The target is a protein from Pseudomonadota annotated as dihydroorotate dehydrogenase, possibly a single domain of it.

Target sequence: MNDIYKVLTENEWNEACLKGYIDTPLDQEDGFIHFSSARQLALTLQLYFKNEENLVLLQIDTSKLNEEIIFEEVNSKNRKGKFPHLYGKLSVNDVLDRWNIGRGAFKLPNDILATAEKNI

Starting nanobody: QVQLVESGGGMVQPGGSLRLSCAASGFTISDSLMSWVRRAPGKGPEWVSTITPRRGSTNYADSVKGRFTISRDNAKNTLYLQMNSLKPEDTALYYCAAAVDDDSGLHWGQGTQVTVSS

Predicted structure:
Amino acid sequence: MNDIYKVLTENEWNEACLKGYIDTPLDQEDGFIHFSSARQLALTLQLYFKNEENLVLLQIDTSKLNEEIIFEEVNSKNRKGKFPHLYGKLSVNDVLDRWNIGRGAFKLPNDILATAEKNI
Amino acid sequence: QVQLVESGGGMVQPGGSLRLSCAASGFTISDSLMSWVRRAPGKGPEWVSTITPRRGSTNYADSVKGRFTISRDNAKNTLYLQMNSLKPEDTALYYCAAAVDDDSGLHWGQGTQVTVSS
């Protein structure tokens, strides 16, 4: 049941690793931790991370959370449906898996990639 | 009692290699997010690398990608940092850090000094 994801900038992830817990400025403003389900990730990226070149995707181990995930309607015209929220602290130890996500993740032909790597 | 003890630092010439170790006790490292953090003279902490709990996905700062490798030995409860192709800008005090308890923040070791110079 780990269909709960958190998207961070690289800076937010680095800060979380230094302090031991995960939150974003939006989480701080709203008083709860915002998550997305897998289906909701495209909307989250479009609405909140459109201008970011490098992002971190976290999959959350919900079995270790001290509080339950609550699916709530957001108070926004741009977001429809119920989104997972945590009224509590999200520890870096609640991370099940982690990926880098790059903006404009096109697959370039392999020969172009090899040429670009050689010119670095 | 949570304890982290780093070792393996030293002096090395540019282009050389070192392997840092962090022996952990009082908790199971595979249940914690483990990081290497470094502090160069006169600078604040710089995150270097992280390995996630359980599945062990790794992540690196751009400045060390392709040169450093984080790993752990769960049987020995020990975290490692393999440092290759060392540069003078890698000179720093290297800390092992663990998130064992949210309310206490991170646990840090004493650090191990890495000095890269001719």

The site combines a largely hydrophobic helical patch (target W13, C17, L18, V92) with polar N93 and charged D61, K64, D97 and R98. Numbering is sequential along each chain, not by an antibody scheme. All structures and outcomes here come from prediction, not from measured affinities. Each variant mutates the baseline, the best binder so far.

How does R54W+V100L fare, when binder R54 in CDR2 forms a salt bridge with target D61 and binder V100 in CDR3 grazes target N93? It is predicted to be deleterious. The variant cannot be placed reliably, but losing the charge pair is a plausible cost.

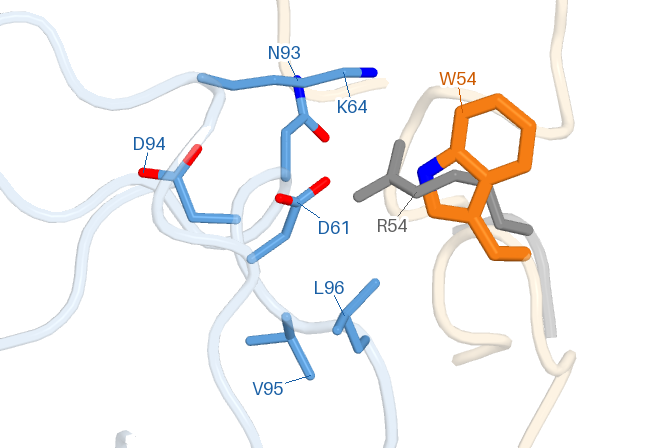
R54W near target D61, K64 and N93, with the old side chain gray, the new orange and target residues blue. Throughout, dashed lines are the polar contacts of just the one model drawn; the text counts only contacts that most of the models share.

What does S32H+D101N do, where binder S32 in CDR1 brushes target N93 and binder D101 has no steady partner? The calculation favors it, and it becomes the baseline. Binder H32 rests against target N93, while binder N101 remains free and R54 stops leaning on target K64. Fuller contact from histidine may help, though neither mutation is isolated.

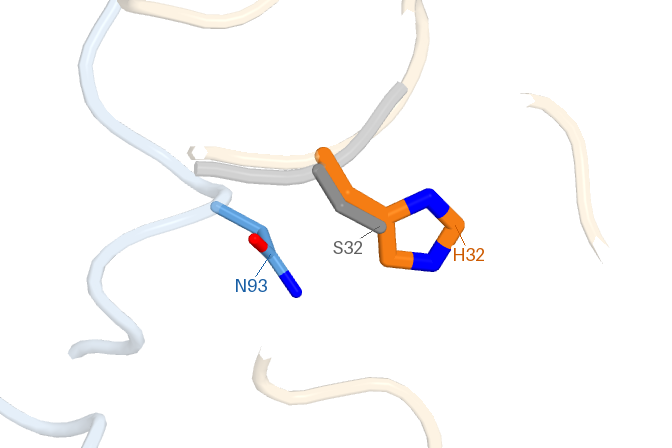
S32H beside target N93.

Binder T52 skims target V95, L96 and R98, and binder N59 hydrogen-bonds to that arginine. What follows from T52R+N59Q? The pair is strongly disfavored, leaving no dependable pose. A new arginine may crowd and repel target R98.

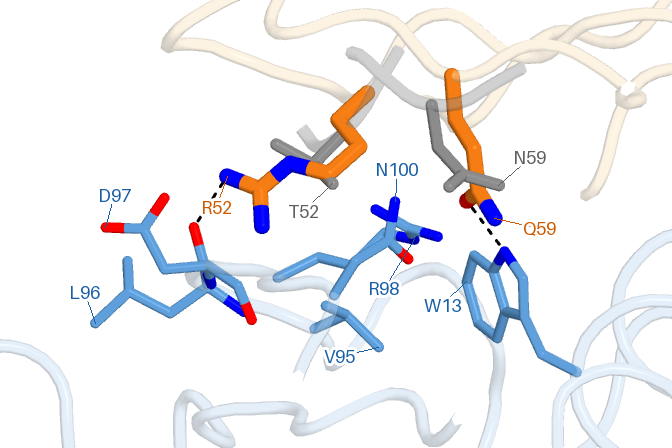
T52R+N59Q near target V95, L96 and R98.

What about R55I+L106W, where binder R55 hydrogen-bonds to target Q59 and pairs with target D97, and binder L106 lies against target L18 and K19? It is predicted to be highly deleterious, and its placement is uncertain. Isoleucine cannot supply arginine's polar bonds, and tryptophan may be too bulky.

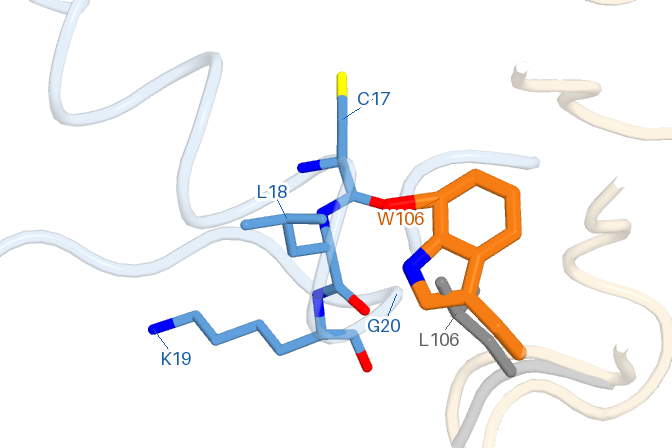
L106W beside target L18, K19 and G20.

Binder T50 touches target W13 and C17, while binder R54 and S57 bond to target D61 and D97, respectively. How does T50V+R54Q+S57D compare? The calculation disfavors it. The nanobody docks differently, with its V50 against target L18 and K19 and neither Q54 nor D57 steadily engaged. Losing both links to acidic residues may explain the shift.

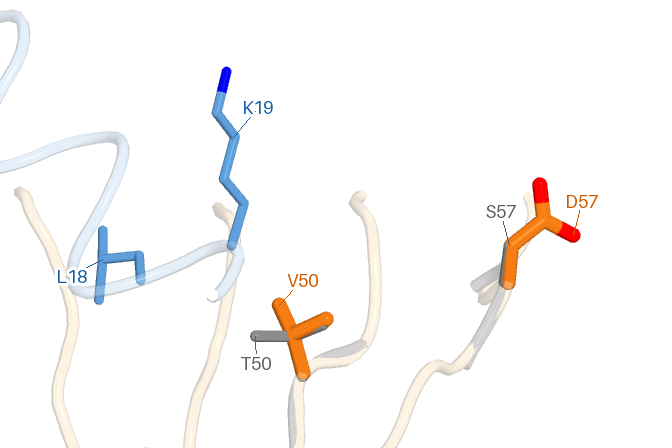
T50V+S57D with target L18 and K19, the old binder overlaid on the new pose.

What happens with S35T+A99D+L106F, given that binder S35 grazes target C17, the binder A99 backbone bonds to target N93, and binder L106 meets target L18 and K19? The predicted effect is very deleterious. No convincing complex emerges; perhaps aspartate is poorly accommodated so near the backbone bond.

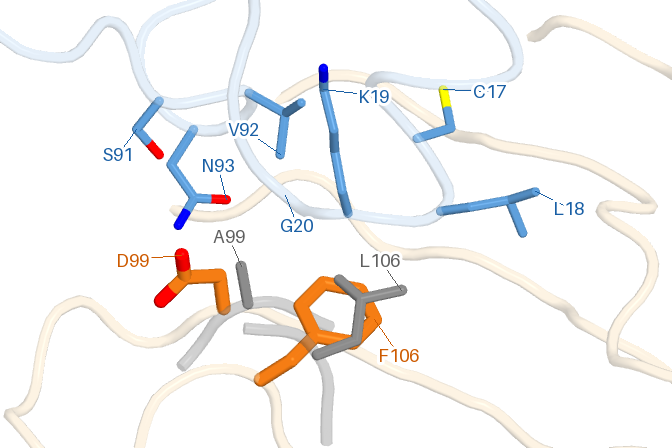
A99D+L106F near target L18, K19 and N93.

Where does T52E+T58Y rank, with binder T52 lightly touching target V95, L96 and R98, and binder T58 lacking a stable contact? It is heavily disfavored and cannot be positioned reliably. Since variants with either charge at binder position 52 suffer, space there may be limited.

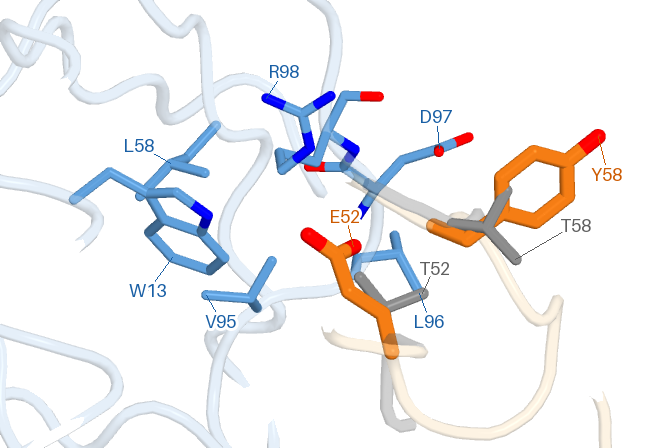
T52E+T58Y overlaid on the earlier pose, near target V95, D97 and R98.

Binder D31 skims target K64 and N93, and binder H32 rests on the latter. What comes of D31S+H32Y? It is predicted to be neutral, so the baseline stays. Binder S31 has no lasting contact, while Y32 still meets target N93, suggesting that either ring can serve.

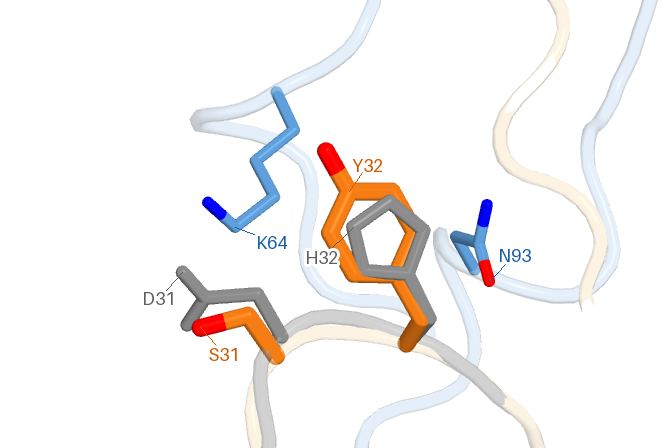
D31S+H32Y beside target K64 and N93.

Besides pairing with target D61, binder R54 hydrogen-bonds to the target N93 backbone and sits near positive target K64. What does R54G do alone? It is predicted to be strongly deleterious, with no trustworthy pose. Arginine's bonds apparently outweigh any repulsion, and glycine may also loosen CDR2.

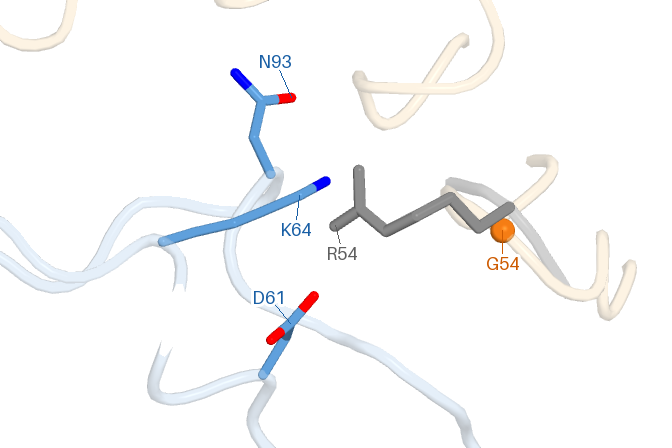
R54G beside target D61, K64 and N93.

How does D31E+S57D fare, where binder D31 brushes target K64 and N93, and binder S57 hydrogen-bonds to target D97? The calculation strongly disfavors it and settles on no clear arrangement. Repulsion between the new aspartate and target D97 is a likely contributor.

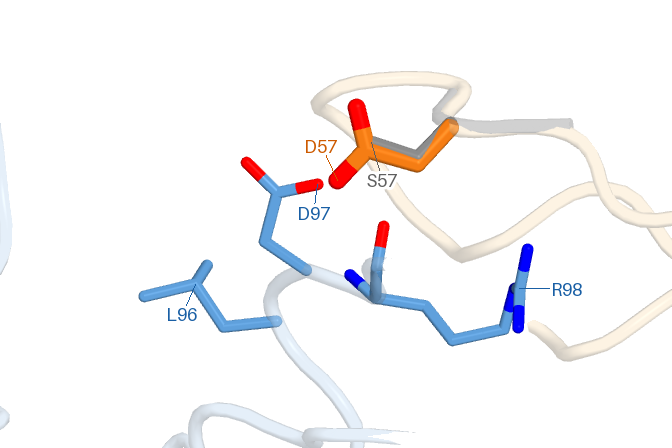
S57D overlaid on the earlier pose, near target L96, D97 and R98.

Binder T50 meets target W13 and C17, binder P53 lies against target N93, and binder S57 bonds to target D97. What is the effect of T50D+P53E+S57K? It is predicted to be severely deleterious, and its docking is unresolved. Three new charges may be hard to accommodate, especially one against the hydrophobic patch.

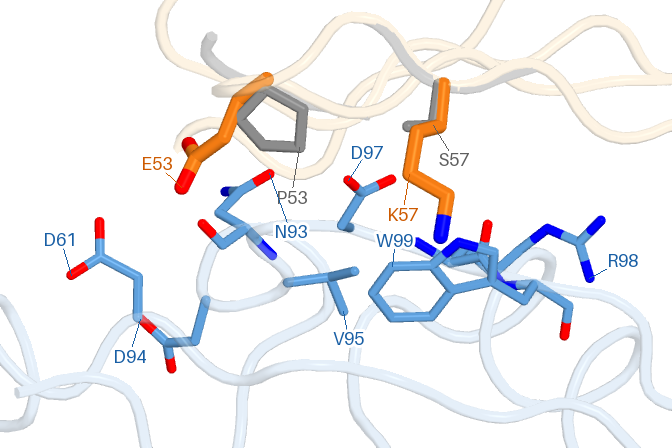
P53E+S57K overlaid on the earlier pose, near target N93, D97 and R98.

What about L33F+A99G+D103S, where binder L33 contacts target W13 and V92, the binder L33 and A99 backbones bond to target N93, and binder D103 is unengaged? It is predicted to be beneficial and becomes the baseline. Binder F33 additionally reaches target C17, both backbone bonds persist, binder S103 grazes target S91, and binder H32 gains a hydrogen bond to target N93. Phenylalanine may fill the hydrophobic patch better, but the three contributions cannot be separated.

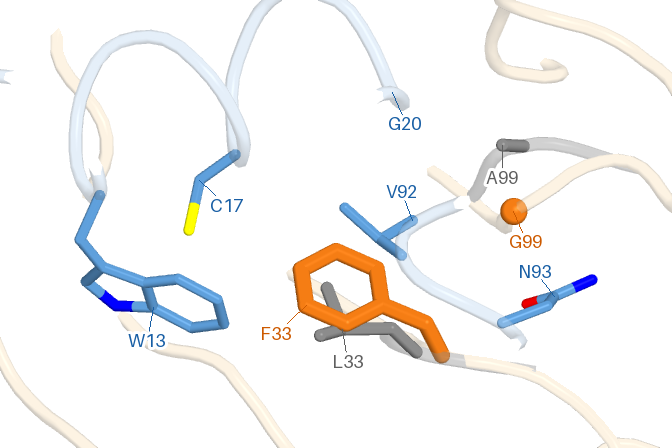
L33F+A99G near target W13, C17, V92 and N93.

Binder R55 bonds to target Q59 and D97, binder N59 bonds to target W13 and R98, and binder L106 covers target L18, K19 and G20. Where does R55V+N59I+L106F land? The calculation heavily disfavors it, offering no reliable complex. Hydrophobic replacements probably strip CDR2 of useful polar bonds.

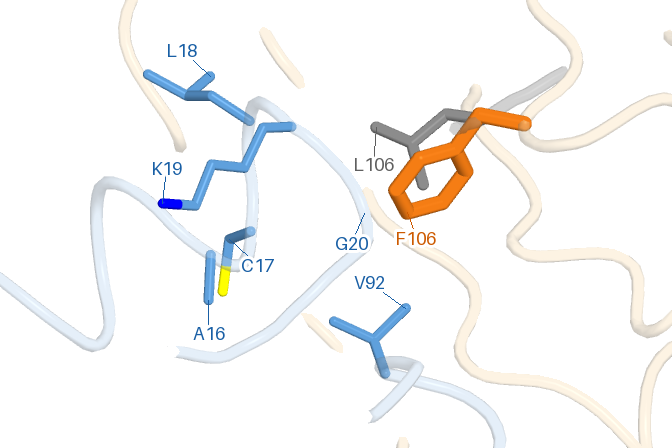
L106F overlaid on the earlier pose, near target L18, K19 and G20.

What does S103G do, when binder S103 only grazes target S91? The calculation favors this mutation, and it joins the baseline. Binder G103 lightly touches target G20, Y21, K89 and S91. Such faint contacts hardly explain the gain, though glycine may let CDR3 settle closer.

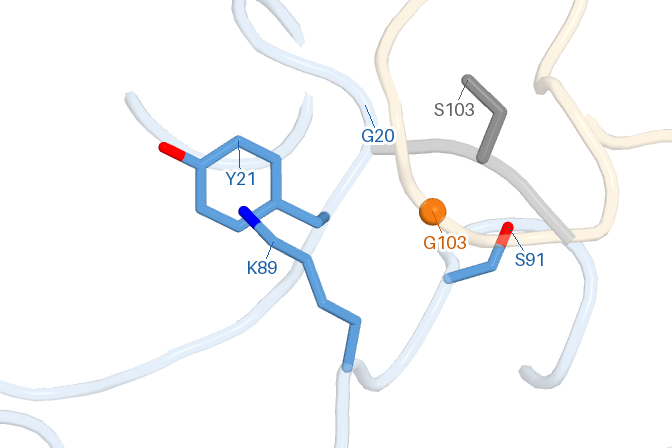
S103G near target G20, Y21, K89 and S91.

Binder N59 rests against target R98 and hydrogen-bonds to it. How does N59D compare? Its predicted effect is neutral, and it is not carried forward. Binder D59 forms a salt bridge with target R98 and a hydrogen bond to target W13, while binder T52 now leans on that arginine. The cost of removing water from a charge may offset these gains.

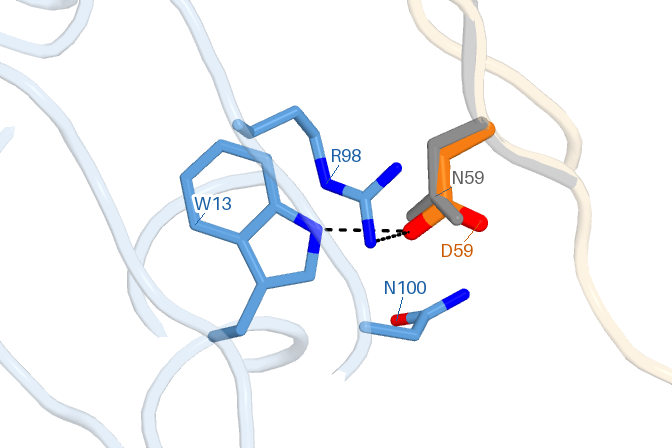
N59D near target W13, R98 and N100.

What follows from R54Y+G99S+G105D, where binder R54 bonds to target D61 and N93, the binder G99 backbone bonds to target N93, and binder G105 skims target K19 and G20? It is strongly disfavored. Binder Y54 and S99 hydrogen-bond to target K64 and S91, respectively, and binder D105 just reaches target K19. However, the salt bridge to target D61 disappears, as do binder H32's packing and N101's bond with target N93, and binder V100's backbone bond to target S91. The new contacts apparently cannot repay losses across all three loops.

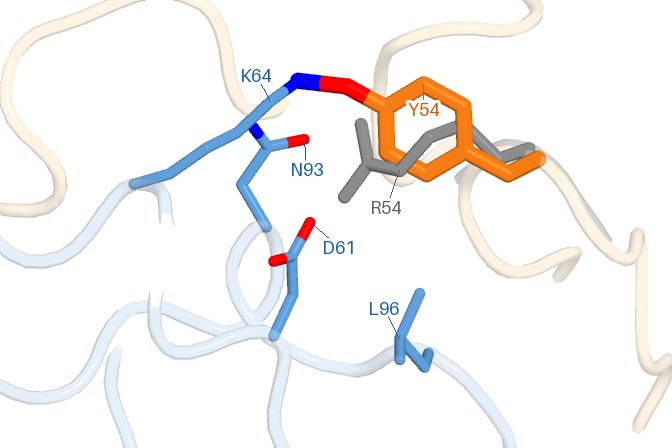
R54Y near target D61, K64 and N93.

Binder F33 lies on target W13, C17 and V92, binder N101 hydrogen-bonds to target N93, and binder L106 meets target L18, K19 and G20. How does F33H+N101S+L106F fare? It is predicted to be highly deleterious. Binder H33 no longer reaches target C17 and binder S101 lacks the hydrogen bond, although binder F106 extends to target C17 and V92. A more polar ring may suit the patch poorly, and extra bulk at binder position 106 does not seem to compensate.

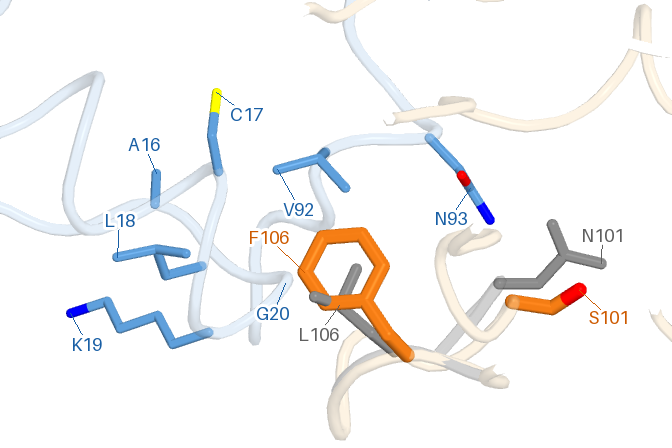
N101S+L106F near target C17, L18, V92 and N93.

The best design carries S32H+L33F+A99G+D101N+D103G. It ranks far above the start, with moderate confidence in its predicted interface.

Final nanobody: QVQLVESGGGMVQPGGSLRLSCAASGFTISDHFMSWVRRAPGKGPEWVSTITPRRGSTNYADSVKGRFTISRDNAKNTLYLQMNSLKPEDTALYYCAAGVNDGSGLHWGQGTQVTVSS

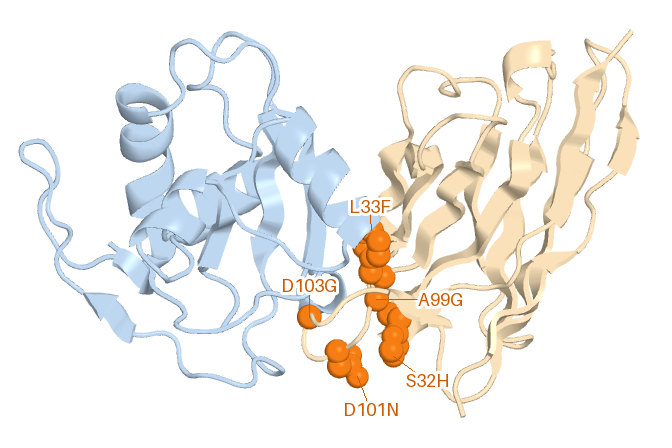
The final complex, with the target pale blue, the binder pale orange and side chains that differ from the start as orange spheres.

Over the target's helical patch, the predictions favor a largely hydrophobic cover from binder F33, T50 and L106, with framework V37 and W47. Around target N93, they favor a ring at binder position 32, contact from P53, and hydrogen bonds from N101 and the backbones of F33 and G99. Glycine is preferred to serine at binder position 103. In CDR2, they favor arginines at 54 and 55 facing target D61 and D97, serine at 57, and asparagine or aspartate at 59 facing target R98.

The clearest mutation to avoid is the loss of binder R54. Charges at binder positions 50, 52, 53 and 57, hydrophobic replacements for R55, polar side chains at 99 and aromatic rings at 106 also appear disfavored, though that evidence comes only from combined mutations.